User: This site puts acidic side chains, lysines and only a little greasy surface side by side, so a binder must satisfy charges of both signs without burying any of them badly. The target is a HIT domain-containing protein from bacteria, and the binder is an antibody Fv. How does one improve it?
Target sequence: MKNCLFCKIANQEIPSEIVYENDDILAFNDINPQSPVHVLIIPKTHISSLNQIDHSNSEVVLSVFEAIPLIAKKMGIFESGYRVVSNCGVDGMQSVDHVHFHVLGKRLMNWPPG
Starting heavy and light chains: VH: QVQLVQSGAEVKKPGESVKVSCKASGYKSKRLTIHWVRQAPGQGLEWMGWIRIHERKTQYNEKFKGRVTITADKSTSTAYMELSSLRSEDTAVYYCARIHVGSDYWGQGTTVTVSS VL: DIQMTQSPSSLSASVGDRVTITCKASQNIFSNLAWYQQKPGKAPKLLISSANYLESGVPSRFSGSGSGTDFTLTISSLQPEDFATYFCQQNLRRPATFGQGTKVEIK

Model: One replacement group at a time, each tried on the best design so far, which I call the parent. Residues are numbered sequentially along each chain. Every structure and every effect on binding here is computed: plausible guesses from a model, with nothing measured.

In the starting model, the heavy chain covers the target's acidic stretch. Heavy-chain Ser29 meets target Asp23 and Asp24, Arg98 forms a salt bridge with Asp23, and His100 reaches Glu21, Asn22 and Asp23. The light chain covers target Gln12 to Ile18, plus Lys74.

User: Take heavy-chain S29E with light-chain S31T/R94G. Ser29 rests against target Asp23 and hydrogen-bonds Asp24, light-chain Ser31 only grazes Glu17, and Arg94 lies against Gln12. What happens?

Model: The step is predicted to be strongly deleterious, and the parent stays. The model finds no dependable placement for the variant, so there are no new contacts to read. One likely contributor is Glu29, which brings a negative charge to a spot already facing two aspartates.

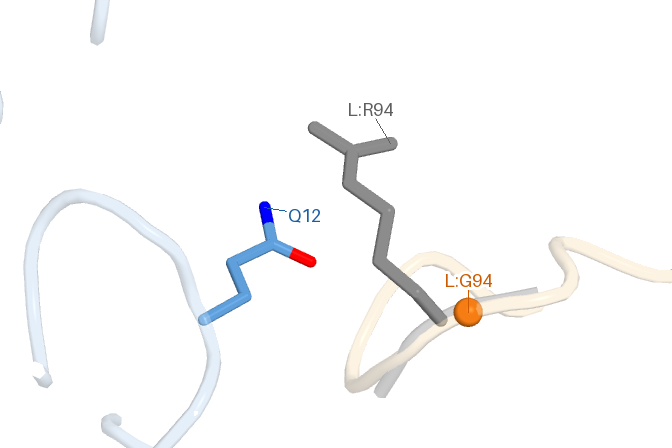
Light-chain R94G near target Gln12, laid onto the earlier pose, with the old side chain gray, the new one orange and the target blue. Dashes in these pictures mark polar contacts in a single prediction; the discussion ignores those that don't recur across predictions.

User: Next, heavy-chain K28R/S103D. Lys28 has no lasting contact with the target, and Ser103 just grazes Glu21. Does the pair help?

Model: It is predicted to be beneficial, and it becomes the parent. Arg28 forms a salt bridge with target Glu66, a natural match of opposite charges. Asp103 settles against Asn22, and Arg31 now hydrogen-bonds the backbone of Asp23, while Val101's backbone loses a hydrogen bond to Glu21. The two replacements arrive together, so neither earns the credit alone.

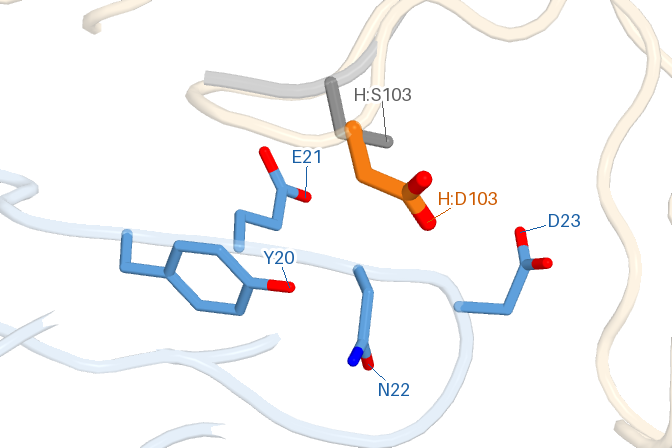
Heavy-chain S103D beside target Tyr20, Glu21, Asn22 and Asp23.

User: What about heavy-chain R31N with light-chain S31H? Arg31 touches target Asp23 and Lys44 and bonds to the Asp23 backbone; light-chain Ser31 grazes Glu17.

Model: This one is inferior by the score, so the parent holds. Asn31 keeps only a hydrogen bond to Asp24, whereas light-chain His31 gains both packing and a hydrogen bond at Glu17. The light-chain gain apparently doesn't make up for the heavy-chain loss, perhaps because asparagine lacks arginine's positive charge beside the acids.

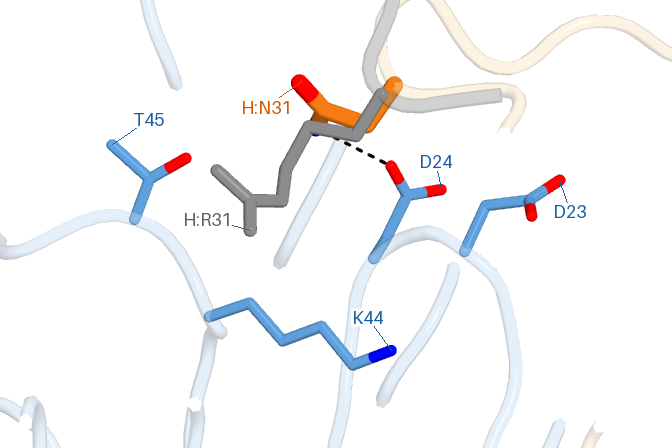
Heavy-chain R31N facing target Asp23, Asp24, Lys44 and Thr45.

User: Now heavy-chain L32R/T33Y. Leu32 makes slight contact with target Asp23, and Thr33 hydrogen-bonds Asp23 through its backbone.

Model: The pair scores far below the parent and is dropped. Tyr33 lies against Asp23, as does Tyr27, but Thr33's backbone bond is gone and Ser29 no longer rests on Asp23. Arg32, despite its opposite charge, makes no firmer contact with Asp23 than leucine did. My inference is that the bulkier side chains disturb a loop that was already well seated.

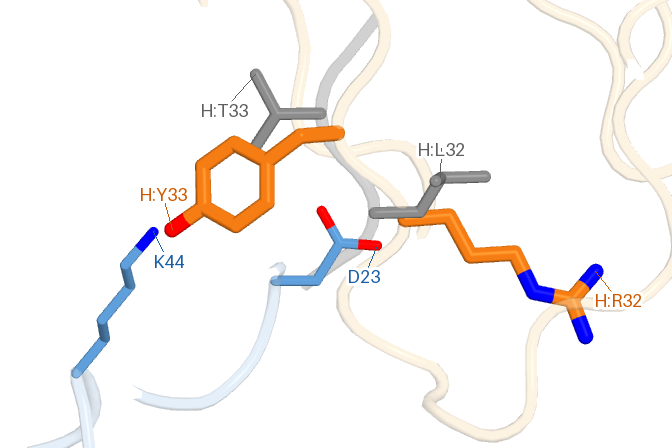
Heavy-chain L32R/T33Y near target Asp23 and Lys44.

User: Try heavy-chain T33S/H100K with light-chain Y53W. Thr33 offers that backbone bond, His100 bonds to target Glu21 and Asp23 and also touches Asn22, and Tyr53 rests on Lys74.

Model: Strongly deleterious, by prediction, and the parent is unchanged. The model again gives no trustworthy arrangement. His100 has the most contacts to lose; lysine carries a suitable charge for acids, but it lacks the flat ring, which may matter here. With three replacements at once, that remains a suspicion.

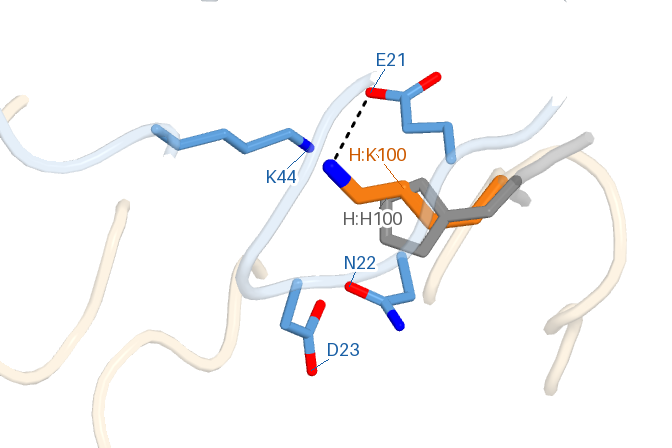
Heavy-chain H100K beside target Glu21, Asn22, Asp23 and Lys44.

User: Then light-chain F30L/L92Q. Phe30 lies against target Glu17, and Leu92 against Pro15.

Model: Superior by the score, so both replacements are carried forward. Leu30 now touches Ser16 as well as Glu17, Gln92 stays against Pro15, and the backbone of light-chain Asn91 gains a hydrogen bond to Gln12. Heavy-chain Arg31 lets go of Lys44. Leucine probably suits this small surface because it stays nonpolar without needing room for a ring, though the pair can't be separated.

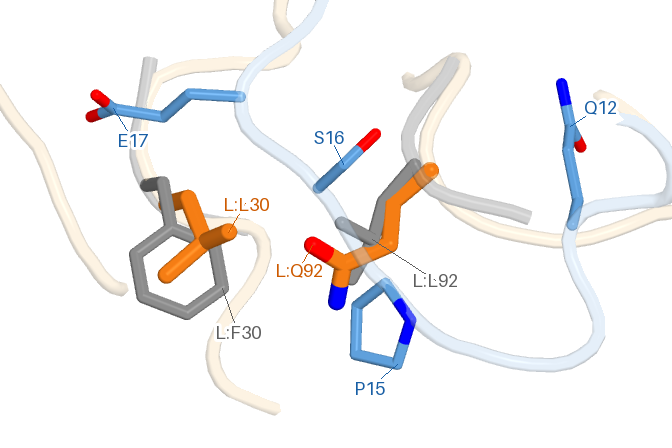
Light-chain F30L/L92Q over target Gln12, Pro15, Ser16 and Glu17.

User: How about heavy-chain T33H/R98Y with light-chain L30H? Thr33 has its backbone bond to target Asp23, Arg98 its salt bridge to the same residue, and Leu30 covers Ser16 and Glu17.

Model: The prediction is strongly deleterious, with no reliable pose, and the parent remains. R98Y removes a positive charge that was paired with Asp23, a plausible cause of much of the damage, but the other two replacements could share it.

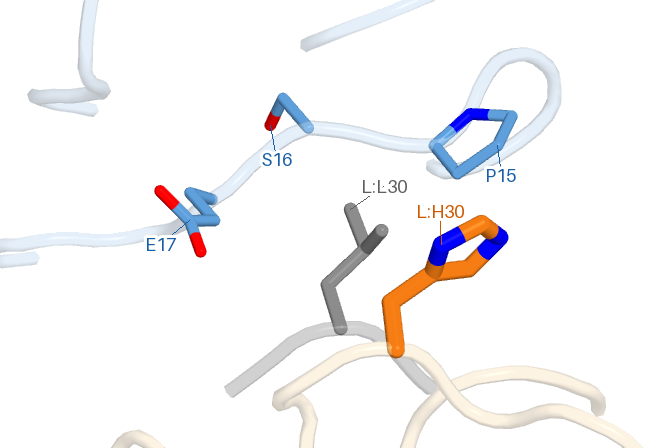
Light-chain L30H near target Pro15, Ser16 and Glu17, laid onto the earlier pose.

User: Consider light-chain Y53F/R94Q. Tyr53 rests on target Lys74, and Arg94 hydrogen-bonds Gln12 through its backbone.

Model: Predicted to be neutral, so the parent is kept. Phe53 still covers Lys74, and Gln94 still offers its backbone to Gln12; heavy-chain Arg31 also regains Lys44. Tyrosine's hydroxyl seems to add little here, which would fit the flat result.

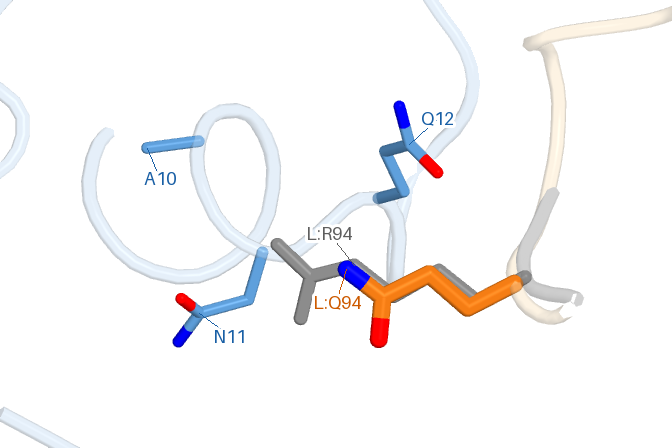
Light-chain R94Q near target Ala10, Asn11 and Gln12.

User: Does adding heavy-chain K57E to that same pair, Y53F/R94Q, matter? Lys57 has no lasting contact with the target; the light-chain contacts are as before.

Model: The score barely moves, and the parent stays in place. Glu57 makes no steady contact either, and the rest matches the previous step, including Arg31 against Lys44. A side chain that doesn't engage the target can plausibly switch charge at little cost.

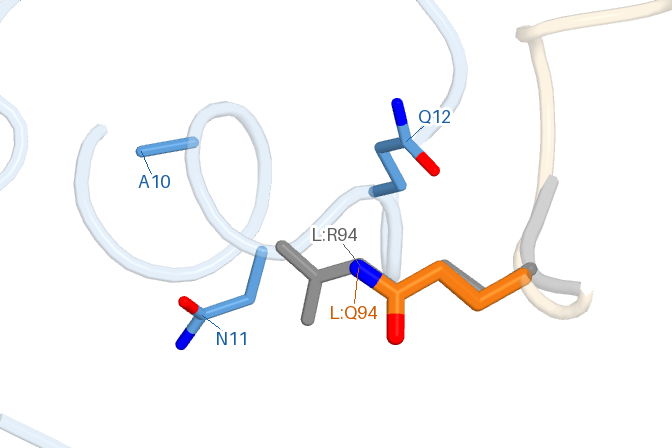
Light-chain R94Q, in the step that also carries K57E, near target Ala10, Asn11 and Gln12.

User: Next is light-chain L30T/S31Y/R93Y. Leu30 covers target Ser16 and Glu17, Ser31 hydrogen-bonds Glu17, and Arg93 has weak contact with Gln12 and Glu13.

Model: That scores far below the parent and is discarded. No dependable pose emerges. Thr30 gives up much of leucine's nonpolar surface, while two tyrosines add bulk nearby; either could contribute, and the step can't say which.

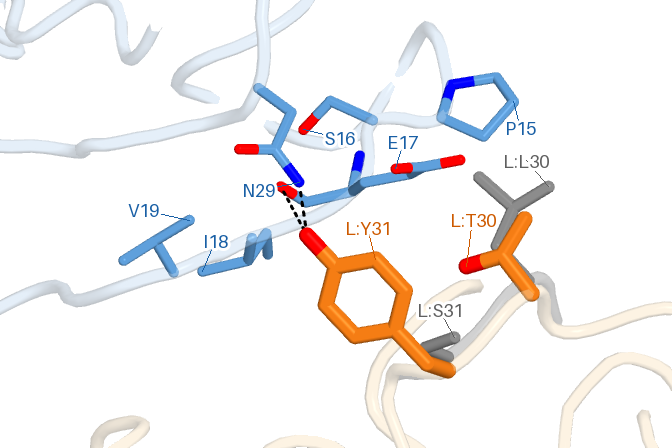
Light-chain L30T/S31Y around target Pro15, Ser16, Glu17, Ile18, Val19 and Asn29.

User: And heavy-chain H100N/G102N with light-chain N32W? His100 holds target Glu21, Asn22 and Asp23, Gly102 skims Tyr20 and Glu21, and Asn32 hydrogen-bonds the backbones of Ser16 and Ile18.

Model: Strongly deleterious, as predicted, and the parent survives. The binding arrangement is lost to the model. Tryptophan can't reproduce the polar contacts of Asn32's amide and is much larger, so it is one reasonable suspect among three.

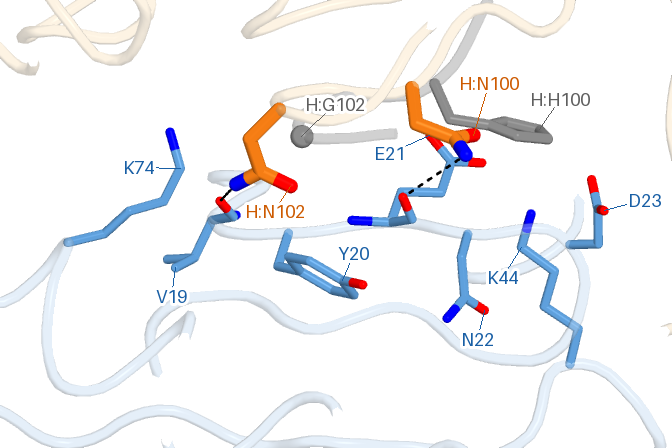
Heavy-chain H100N/G102N near target residues Val19 to Asp23, Lys44 and Lys74.

User: Let's test heavy-chain L32Y/V101M with light-chain R94I. Leu32 grazes target Asp23, Val101 sits on Ile18 and Tyr20 and pairs backbone to backbone with Glu21, and Arg94's backbone bonds to Gln12.

Model: Far inferior by the score, so nothing is carried forward. Tyr32 now rests on Asp23, Met101 still covers Ile18 and Tyr20, and Ile94 lies against Gln12. Heavy-chain Arg52 gains Asn11 and Lys44, and Glu55 gains Thr45. Yet the backbone bonds of residues 101 and 94 disappear, as do Ser29's bond to Asp24, His100's to Glu21 and Asp103's contact with Asn22. The likely lesson is that new contacts at the edge don't repay lost polar ones.

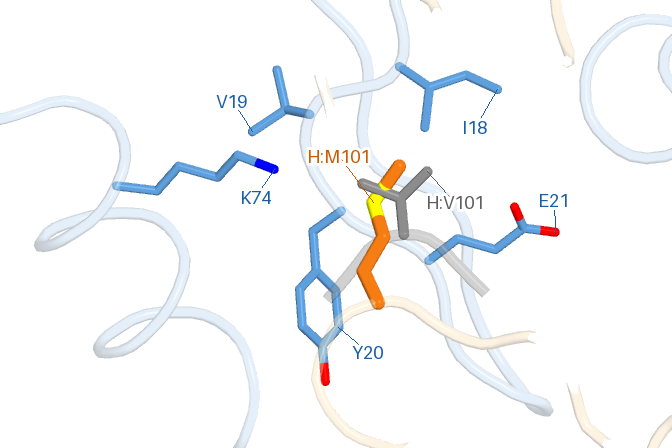
Heavy-chain V101M beside target Ile18, Val19, Tyr20, Glu21 and Lys74.

User: What if position 32 stays aliphatic: heavy-chain L32V with light-chain Y53F? Leu32 has its light contact with target Asp23, and Tyr53 covers Lys74.

Model: Neutral, on this prediction, and the parent is retained. Val32 touches Asp23 as lightly as leucine did, Phe53 keeps Lys74 covered, and Arg31 again reaches Lys44. Both replacements preserve the character of the old side chain, which probably explains the small effect.

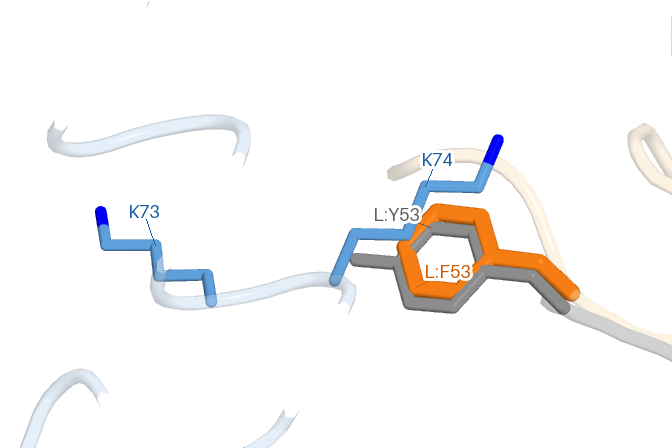
Light-chain Y53F against target Lys73 and Lys74.

User: Compare heavy-chain L32W with light-chain Y53R, starting from those same two contacts, Asp23 and Lys74.

Model: Here the prediction is strongly deleterious, and the parent stands. The model can't place the complex reliably. Arg53 would set a positive charge beside Lys74, where like charges should repel, although the large Trp32 may be equally at fault.

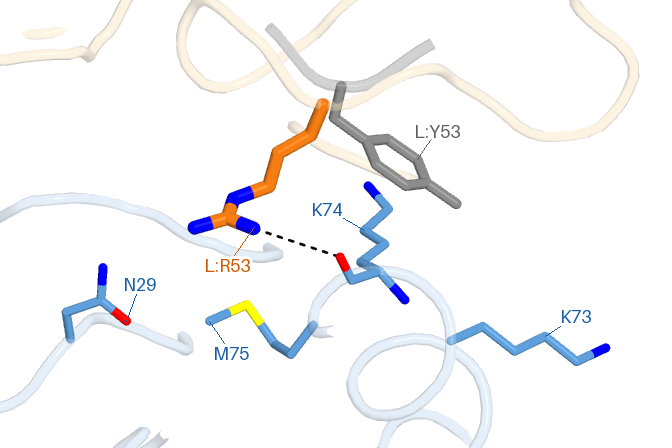
Light-chain Y53R near target Asn29, Lys73, Lys74 and Met75.

User: Now heavy-chain T33K with light-chain R93T/R94Q. Thr33 and Arg94 each use their backbone, to target Asp23 and Gln12 respectively, and Arg93 brushes Gln12 and Glu13.

Model: The trio is predicted to be beneficial and becomes the parent. Lys33 keeps the backbone bond to Asp23, Gln94 still hydrogen-bonds Gln12, Thr93 retains a faint contact there, and heavy-chain Asp103 now also touches Tyr20. Lysine's positive charge should suit the acidic surroundings. R94Q was part of a neutral step before, which hints that the gain lies elsewhere in the trio without proving it.

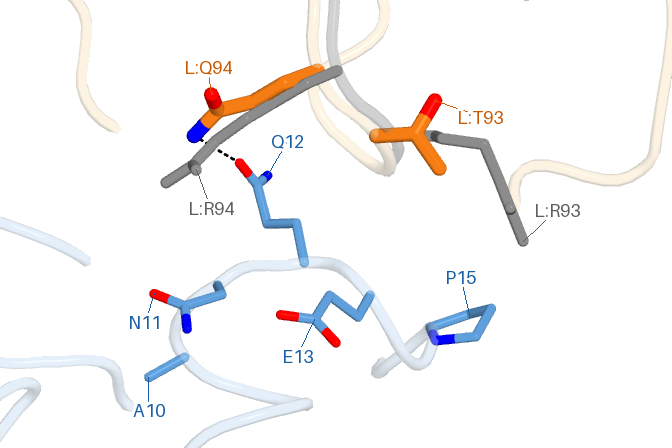
Light-chain R93T/R94Q near target Ala10, Asn11, Gln12, Glu13 and Pro15.

User: Return to heavy-chain L32V and light-chain Y53F, this time adding light-chain P95R. Leu32 grazes target Asp23, Tyr53 rests on Lys74, and Pro95 has no steady contact.

Model: This scores above the parent and replaces it. Val32 and Phe53 behave as before, and Arg95 finds no steady partner. Elsewhere, Arg31 regains Lys44, and the backbones of heavy-chain Val101 and light-chain Thr93 gain bonds to Glu21 and Gln12; Lys33's backbone bond to Asp23 and Gln94's bond to Gln12 are lost. The first two replacements were neutral on an earlier parent, so P95R may matter, but the parent has changed too, and the contacts don't explain how it would help.

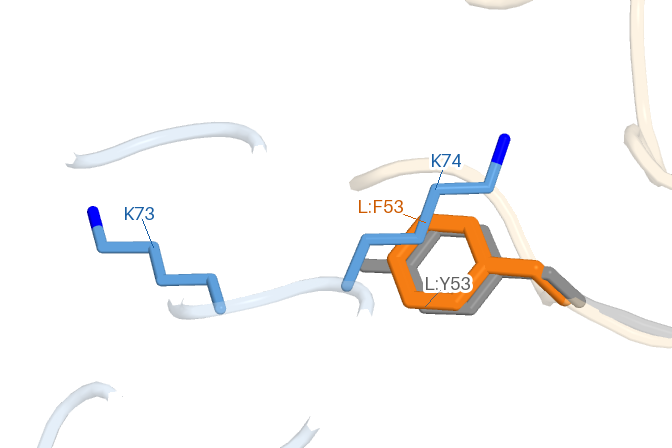
Light-chain Y53F, in the step that also carries P95R, against target Lys73 and Lys74.

User: Finally, heavy-chain V32L/D103S. Val32 brushes target Asp23, and Asp103 lies against Tyr20 and Asn22.

Model: Neutral by prediction, and the parent stays. Leu32 makes the same faint contact, Ser103 makes no steady one, and Val101 no longer touches Tyr20. Those contacts around Tyr20 and Asn22 therefore seem to contribute little, at least in this setting.

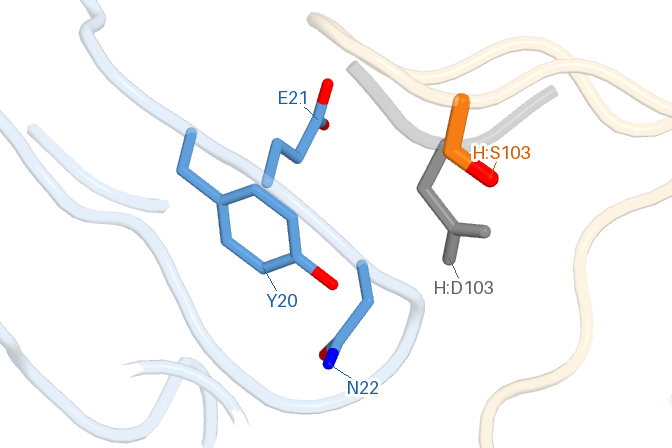
Heavy-chain D103S near target Tyr20, Glu21 and Asn22.

User: Which design ends up on top, then?

Model: The one that took up L32V, Y53F and P95R. It is predicted to be far superior to the starting design, and the model is confident of its interface.
Final heavy and light chains: VH: QVQLVQSGAEVKKPGESVKVSCKASGYRSKRVKIHWVRQAPGQGLEWMGWIRIHERKTQYNEKFKGRVTITADKSTSTAYMELSSLRSEDTAVYYCARIHVGDDYWGQGTTVTVSS VL: DIQMTQSPSSLSASVGDRVTITCKASQNILSNLAWYQQKPGKAPKLLISSANFLESGVPSRFSGSGSGTDFTLTISSLQPEDFATYFCQQNQTQRATFGQGTKVEIK

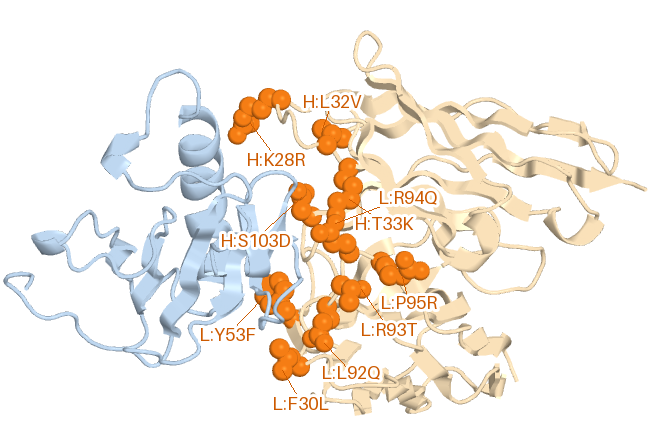
The whole final complex, with the target pale blue, the binder pale orange and the side chains that differ from the start as orange spheres.

User: What does this target want from a binder?

Model: The predictions favor positive and polar side chains from the heavy chain against the acidic stretch from Glu21 to Asp24. Arg31, Arg98 and His100 carry much of that contact, and every step that replaced one of them scored worse, though always in company. Ser29 fits as a small polar residue, and an acid there is best avoided. Position 33 accepts threonine or lysine; serine, histidine and tyrosine appear only in failed groups. Position 32 is comfortable with leucine or valine, while arginine, tyrosine and tryptophan all came with large losses. Val101 is worth keeping for its nonpolar contact and its backbone pairing with Glu21. Position 103 is more forgiving: aspartate came in with a gain, yet serine later did about as well.

On the light chain, a nonpolar residue suits position 30, over Pro15, Ser16 and Glu17. Leucine is the favored choice, and the polar swaps failed, again in groups. Asn32 should stay for its bonds to the backbones of Ser16 and Ile18. Lys74 is served by Ser49 and Ser50, which were never varied, and by tyrosine or phenylalanine at 53; a positive charge there looks risky. Near Gln12, glutamine at 92 and 94 and threonine at 93 all sit in the best design, whereas glycine or isoleucine at 94 and tyrosine at 93 occurred only in failures.

Above all, the predictions favor matching charge to charge, keeping the central polar contacts, and avoiding bulk where a small side chain already fits.